Changing a nanobody against a bacterial helix-turn-helix protein

The starting design is a nanobody that lays its three binding loops, CDR1 to CDR3, across the helices of a bacterial helix-turn-helix protein, while its framework meets a loop near the target's N-terminus. All structures and binding effects here are computed predictions, not measurements.

Target sequence: MTSIKELTNFDMAEQLRTDEDIAAYLSIVLEDGDTDELIHALGHIAKARGMTQIAKDSGLGRESLYKALRSGSRPQFDTIVKVLKSLNFDLKAVIHTQK

Starting nanobody: QVQLQESGGGLVQAGGSLRLSCAASGNTSRIRISGWYRQAPGKEREFVASIFKNGITRYADSVKGRFTISRDNAKNTVYLQMNSLKPEDTAVYYCAVLQWVRGPGGYYDDYWGQGTQVTVSS

In silico complex, binder last:
């Protein structure tokens, strides 16, 4: 009687197990996503790595981190940079070459 | 918005191989990750393998070394090469994708195929 839809959802956070997974995902989002997707992506990554550890490493309170990474939020760029650095990622400017 | 069509299932002897295909059609923009799940009768659906748009892969422990997931971006198709098949691999195999849905309050949505039967005889 159990329908197939009641069994398992495809869960993005479950797919982000290694730094390689996270780098792959972030790269896709930064290349082809929008700001809303970036916030969602950082939320999934923080959930996968552990919200408590990310809050500690970024210098944000745990509640502030949850609020900043909630769907629809508009955190300051400084907050985004802190989160990325806590994940051991750097930002680089590159010239967009795909048309 | 995305339609997924699996193919390549069938009956095969233990030790044999099959290659499953999952063709995506419709609005395939922003598919970020594609995967295969399987469900045997009376069991819960379980993760088999997944692949990011840029080629990074992940496998369930039970299939590592035997199954290979790959993708052809030009054809919007994901493949599962299944080698050294065992009777316990018998299941309906489902293709799934996660897609970013753009717009105010954007979100990830998942889409699933109808499944293809794989039967491994001893």
């Amino acid at each position: 009687m159990t329908s197939i839809k009641e069994l398992t959802n495809f869960d993005m956070a479950e797919q982000l197990r290694t730094d390689e997974d996270i780098a792959a995902y972030l790269s896709i989002v930064l290349e082809d996503g929008d700001t809303d997707e970036l916030i969602h992506a950082l939320g999934h990554i923080a959930k996968a790595r552990g919200m408590t550890q990310i809050a500690k490493d970024s210098g944000l309170g745990r509640e502030s981190l949850y609020k900043a990474l909630r769907s629809g939020s508009r955190p300051q760029f400084d907050t985004i940079v802190k989160v990325l650095k806590s994940l051991n990622f750097d930002l680089k400017a590159v010239i967009h070459t795909q048309k | 918005q995305v339609q997924l069509q699996e193919s390549g299932g069938g009956l095969v002897q233990a030790g044999g191989s099959l290659r499953l295909s999952c063709a995506a059609s419709g609005n395939t923009s922003r598919i970020r990750i594609s995967g295969w799940y399987r469900q045997a009768p009376g069991k819960e659906r379980e993760f088999v393998a997944s692949i990011f748009k840029n080629g990074i892969t992940r496998y369930a422990d039970s299939v590592k070394g035997r199954f290979t997931i790959s993708r052809d971006n030009a054809k919007n198709t994901v493949y599962l090469q299944m080698n050294s098949l065992k009777p316990e691999d018998t299941a309906v195999y489902y293709c799934a994708v996660l897609q970013w849905v753009r717009g105010p309050g954007g979100y990830y949505d998942d889409y699933w195929g109808q499944g293809t039967q794989v039967t491994v005889s001893s």

Numbering runs sequentially along each chain, without an antibody scheme. The nanobody's I33, Y37, A96 and L98 surround target F10. In CDR2, F52 rests against target A24, Y25 and I28, while W100 and Y108 of CDR3 cover target E37 and H40. R32 of CDR1 forms salt bridges with target D32 and E37.

What does G35V in CDR1 do? The design is predicted to bind more tightly and becomes the current lead. Glycine hardly reaches target F10, whereas valine sits against its ring. Extra hydrophobic cover probably explains the gain in this setting.

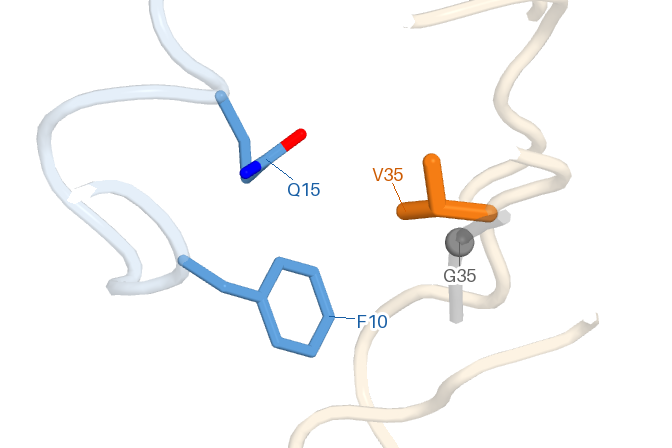
G35V beside target F10 and Q15, with the old residue gray, the new one orange and the target's residues blue. Dashes in these pictures mark polar contacts in a single prediction; the text goes by what most predictions agree on, which may be fewer bonds.

How does I56L + R102L + Y108T, in CDR2 and CDR3, fare? It is less likely to bind, by the model. L56 only grazes the helix that isoleucine leaned on, L102 loses the salt bridge to target D34, and T108 gives up tyrosine's packing and its hydrogen bonds to target Y25 and E37. The nanobody shifts, and no single change can be blamed.

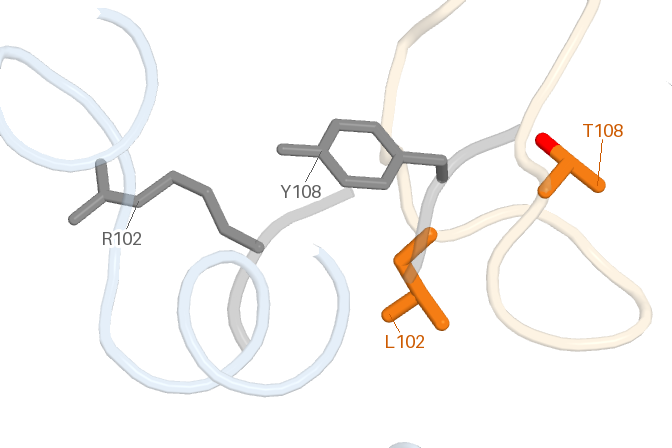
Y108T and R102L, with the old binder laid onto the new pose and no target residue close enough to draw.

What about N54L in CDR2? Predicted binding is far weaker. Leucine still touches target A24 and I28, but its side chain cannot make asparagine's hydrogen bond to the A24 backbone. That bond may position the loop, since neighboring F52, K53 and I56 in the nanobody also lose contacts.

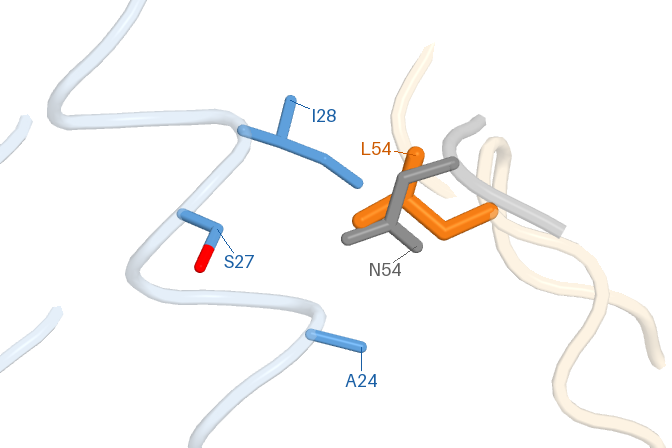
N54L with target A24, S27 and I28.

What follows from W100N in CDR3? The design is expected to bind more weakly. Tryptophan spans target D36, E37 and H40 and hydrogen-bonds to D34. Asparagine reaches only E37, and its hydrogen bond there apparently cannot replace the broad ring.

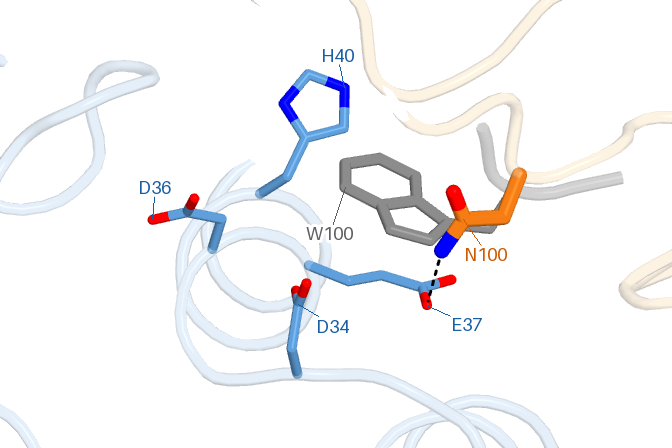
W100N with target D34, D36, E37 and H40.

And F52T in CDR2 with L98I + R102K in CDR3? By the model, binding becomes less likely. Threonine leaves most of phenylalanine's patch on target D21, A24, Y25 and I28, and lysine drops the salt bridge to target D34. I98 keeps target F10 and M12, so the other changes look the likelier causes.

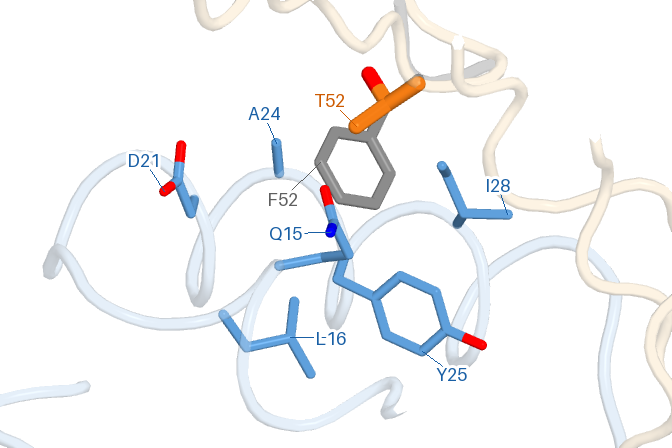
F52T with target D21, A24, Y25, I28 and nearby residues.

What happens with R30L + A96P + G103D, in CDR1 and CDR3? The prediction is weaker binding, which the contacts do not explain. Nanobody positions 30 and 103 are marginal to begin with, and proline meets target F10 as alanine does.

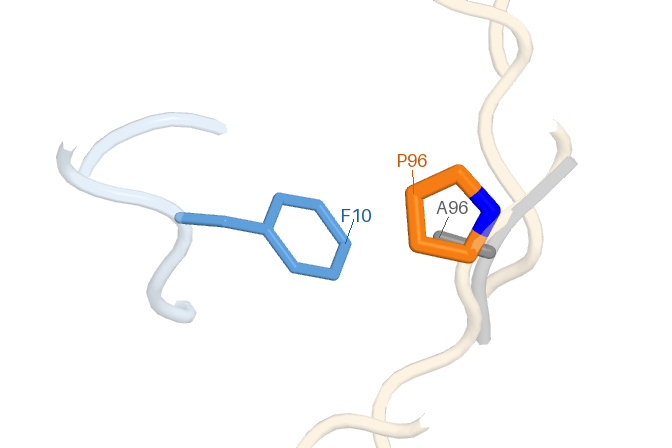
A96P beside target F10.

Does G105Y in CDR3 make a difference? Predicted binding stays about the same, and the change is not kept. Glycine skims target S71, and the much larger tyrosine only skims S71 and G72, suggesting that the ring finds little to hold.

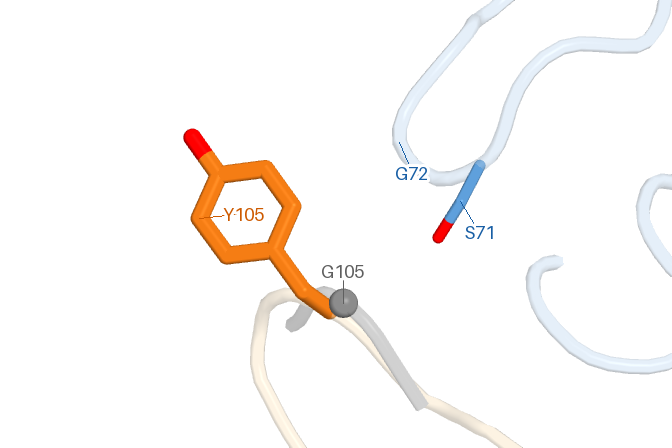
G105Y near target S71 and G72.

How does I56Y + Q99K + G105N, in CDR2 and CDR3, compare? It is more likely to bind, by the model, and becomes the current lead. Y56 keeps isoleucine's contact with target E20 and A24 and adds hydrogen bonds to the side chain and backbone of D21. K99 and N105 have no lasting target contact, so tyrosine's pairing of ring and hydroxyl is a plausible cause, though it is not tested alone.

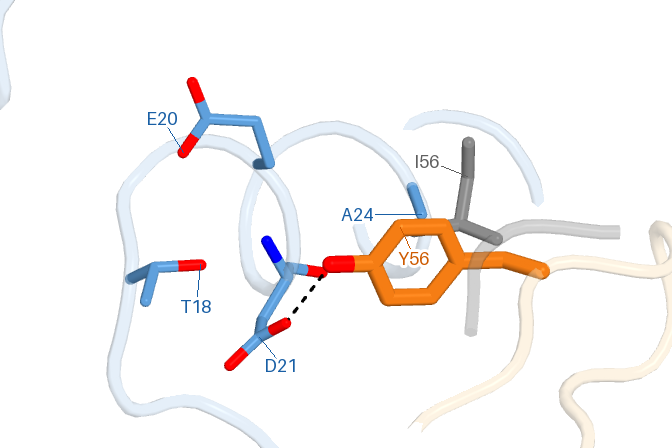
I56Y with target T18, E20, D21 and A24.

What comes of F52I + R58Q + W100N + G103K, in the same loops? This design is predicted to bind far more weakly. I52 loses target L16, Q58 lacks arginine's salt bridge to target D21, and N100 again lets go of target D36 and H40. K103 finds no partner. W100N is already costly alone, and the others may add to it.

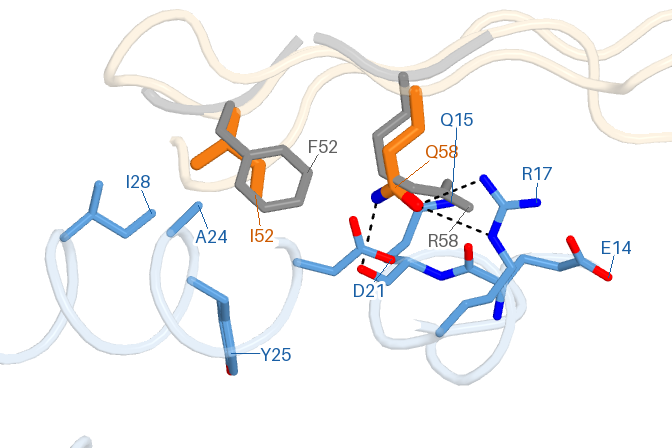
R58Q and F52I with target residues including Q15, R17, D21 and Y25.

What about R32K + I33R + F52W + Y108R, across all three loops? Binding is modelled as weaker. K32 keeps arginine's salt bridges, while R33 and W52 gain polar contacts with target D21. But R33 leaves target F10, R108 abandons tyrosine's site around target Y25 and E37, and the pose moves. The new contacts seem not to repay these losses.

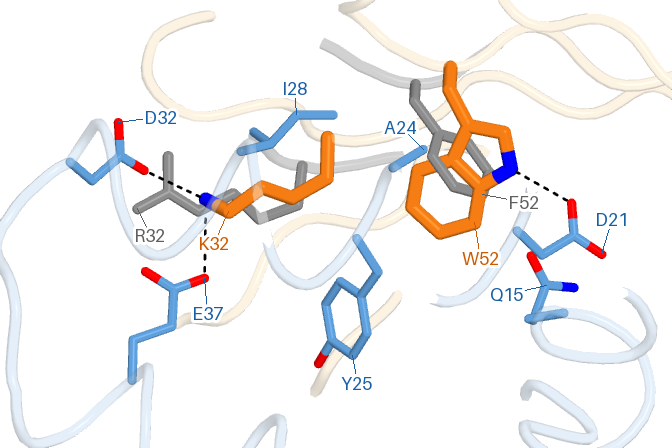
F52W and R32K with target residues including D21, Y25, D32 and E37.

Where does R30P + F52L + Y107D, one change per loop, land? It is less likely to bind than the current lead, by the model. D107 gains a hydrogen bond to target H40, but L52 no longer reaches target L16. P30 loses only a glancing contact, though nearby R32 loses its salt bridge to target D32, so proline may disturb CDR1.

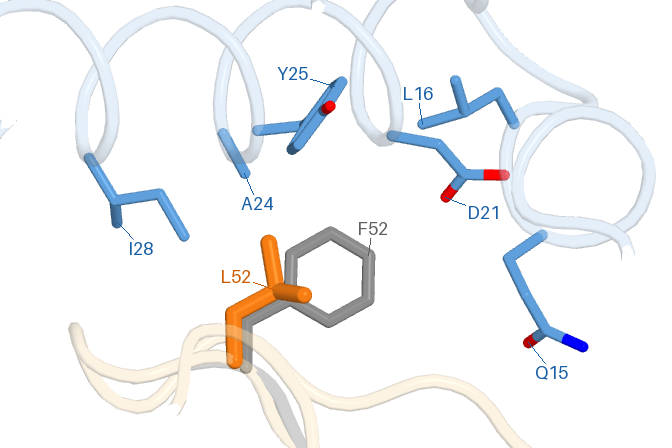
F52L with target L16, A24, Y25, I28 and their neighbors.

What does Y107R in CDR3 do alone? Predicted binding is essentially unchanged, and the current lead stays. Both side chains merely brush target H40, which suggests a tolerant position.

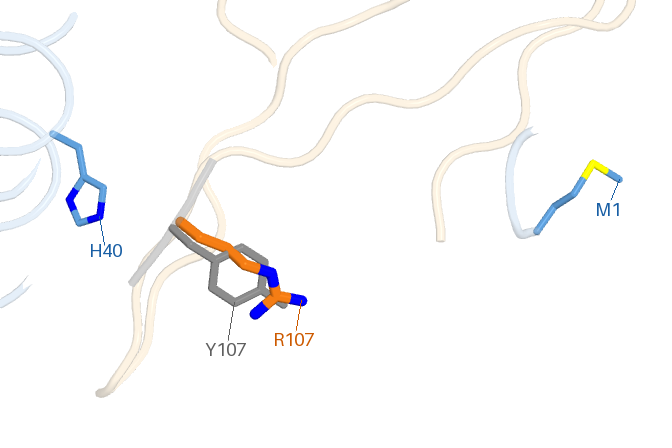
Y107R near target M1 and H40.

How about I33L + S50Q + F52L + P104R, again spanning the loops? Much weaker binding is predicted. L33 loses target Q15, Q50 bonds to that residue's backbone in place of serine's bond, and the nanobody's R58 lets go of it too. L52 loses target L16, and R104 sits near the like charge of target R74. Any of these could contribute.

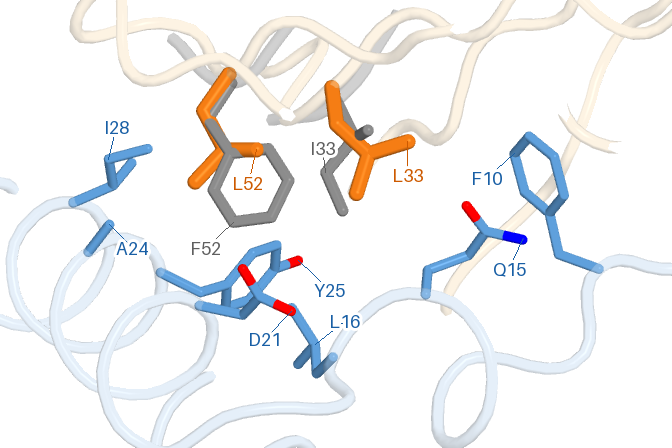
F52L and I33L with target residues including F10, Q15, L16 and Y25.

What is the effect of V35G + K53S + Y107R + D109T, spread over the three loops? The design is about as likely to bind, by the model, and is not kept. G35 loses target F10, S53 eases away from target I28, and nanobody positions 107 and 109 stay peripheral. Valine's earlier benefit may matter less here, or the other changes may offset its removal.

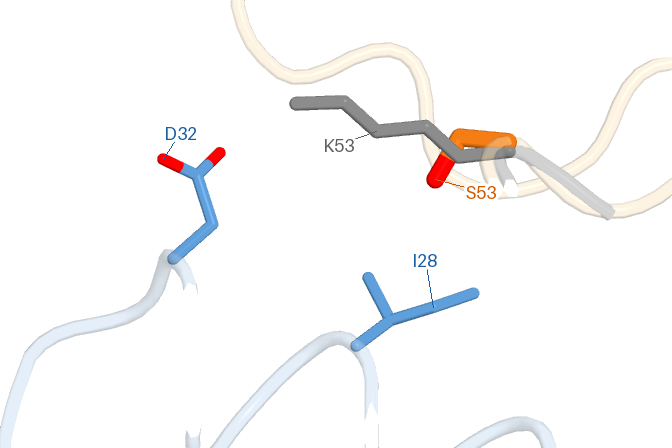
K53S with target I28 and D32.

And K53S + G106P + Y107R + D109Y, in CDR2 and CDR3? It is predicted to bind more tightly and becomes the current lead. Proline trades glycine's backbone hydrogen bond to target H40 for packing against target D36, and may stiffen the loop. S53 and R107 touch the target only lightly, and Y109 makes no stable contact. The nanobody's R58 gains a salt bridge to target E14, but the credit cannot be assigned to one change.

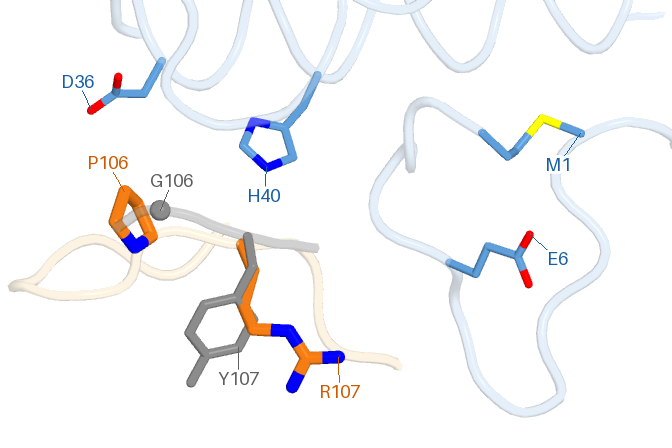
G106P and Y107R with target M1, E6, D36 and H40.

What does R32Y + R58S + P106R + Y108V, touching every loop, bring? The model makes binding less likely. R106 gains a salt bridge to target D36, but Y32 and S58 give up those of the arginines they replace. V108 meets only target M12, leaving Y25, E37, H40 and H44. The pose shifts, as with the earlier replacements of nanobody Y108, hinting that this tyrosine sets the orientation.

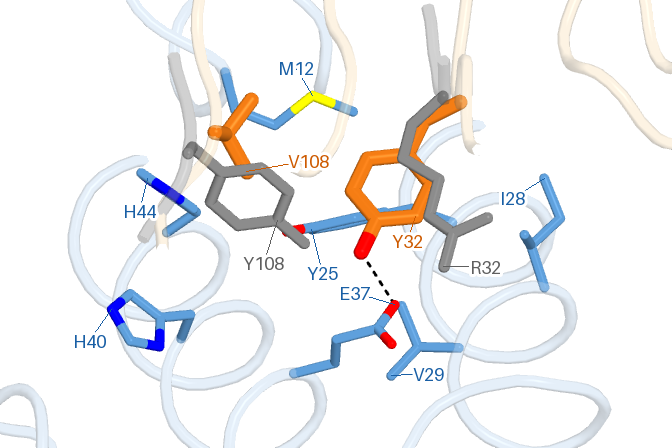
R32Y and Y108V with target residues including M12, Y25, I28 and E37.

How does F52R + Y56K + W100N + Y108Q, in CDR2 and CDR3, turn out? It is far less likely to bind, by the model. No reliable arrangement emerges, so new contacts cannot be described. The replaced rings cover target A24, Y25, E37 and H40, and exchanging them all for polar or charged side chains probably removes too much packing.

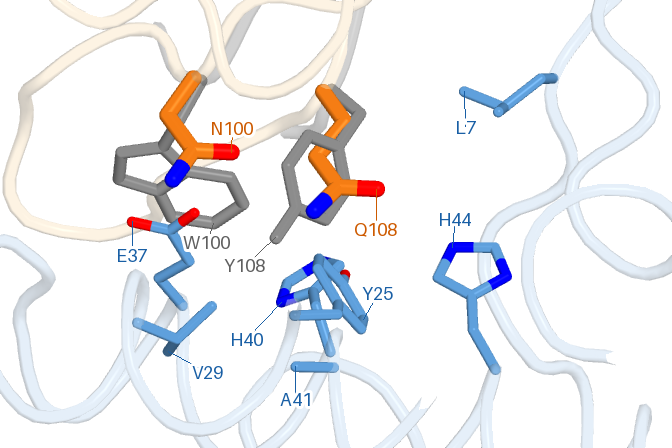
Y108Q and W100N, laid onto the earlier design's pose, with target residues including Y25, E37, H40 and H44.

The best design overall carries G35V + K53S + I56Y + Q99K + G105N + G106P + Y107R + D109Y and is predicted to bind far more tightly than the start, with a confidently modelled interface.

Final nanobody: QVQLQESGGGLVQAGGSLRLSCAASGNTSRIRISVWYRQAPGKEREFVASIFSNGYTRYADSVKGRFTISRDNAKNTVYLQMNSLKPEDTAVYYCAVLKWVRGPNPRYYDYWGQGTQVTVSS

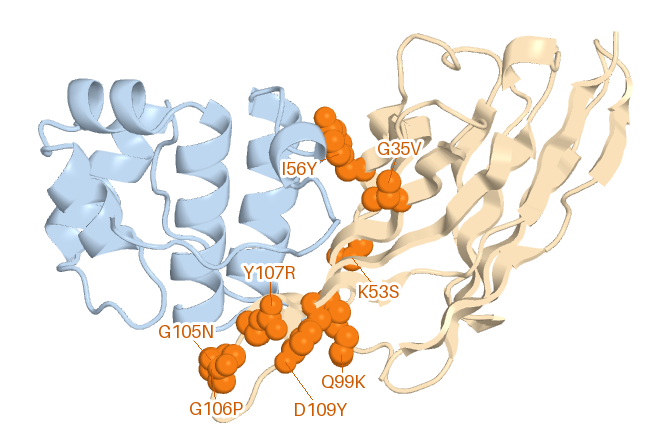
The final complex, with the target pale blue, the nanobody pale orange and side chains that differ from the start as orange spheres.

What does this target want from a binder? The predictions favor hydrophobic cover for target F10, supplied by nanobody I33, V35 and L98, and aromatic rings along the helices: F52 against target A24, Y25 and I28, Y56 at target D21, and W100 and Y108 over target E37 and H40. Around these, they favor N54 bonding to the target backbone, S50 bonding to target Q15, and arginines at nanobody positions 32, 58 and 102 facing acidic residues. Single changes support V35, N54 and W100, while the rest is inferred from contacts and combined changes.

The predictions argue against a hydrophobic replacement for nanobody N54 and against shrinking the interface rings or making them polar. Every design that replaces nanobody F52 or Y108 does worse, though always alongside other changes. Edge positions such as 105 and 107 in CDR3 appear to leave more freedom.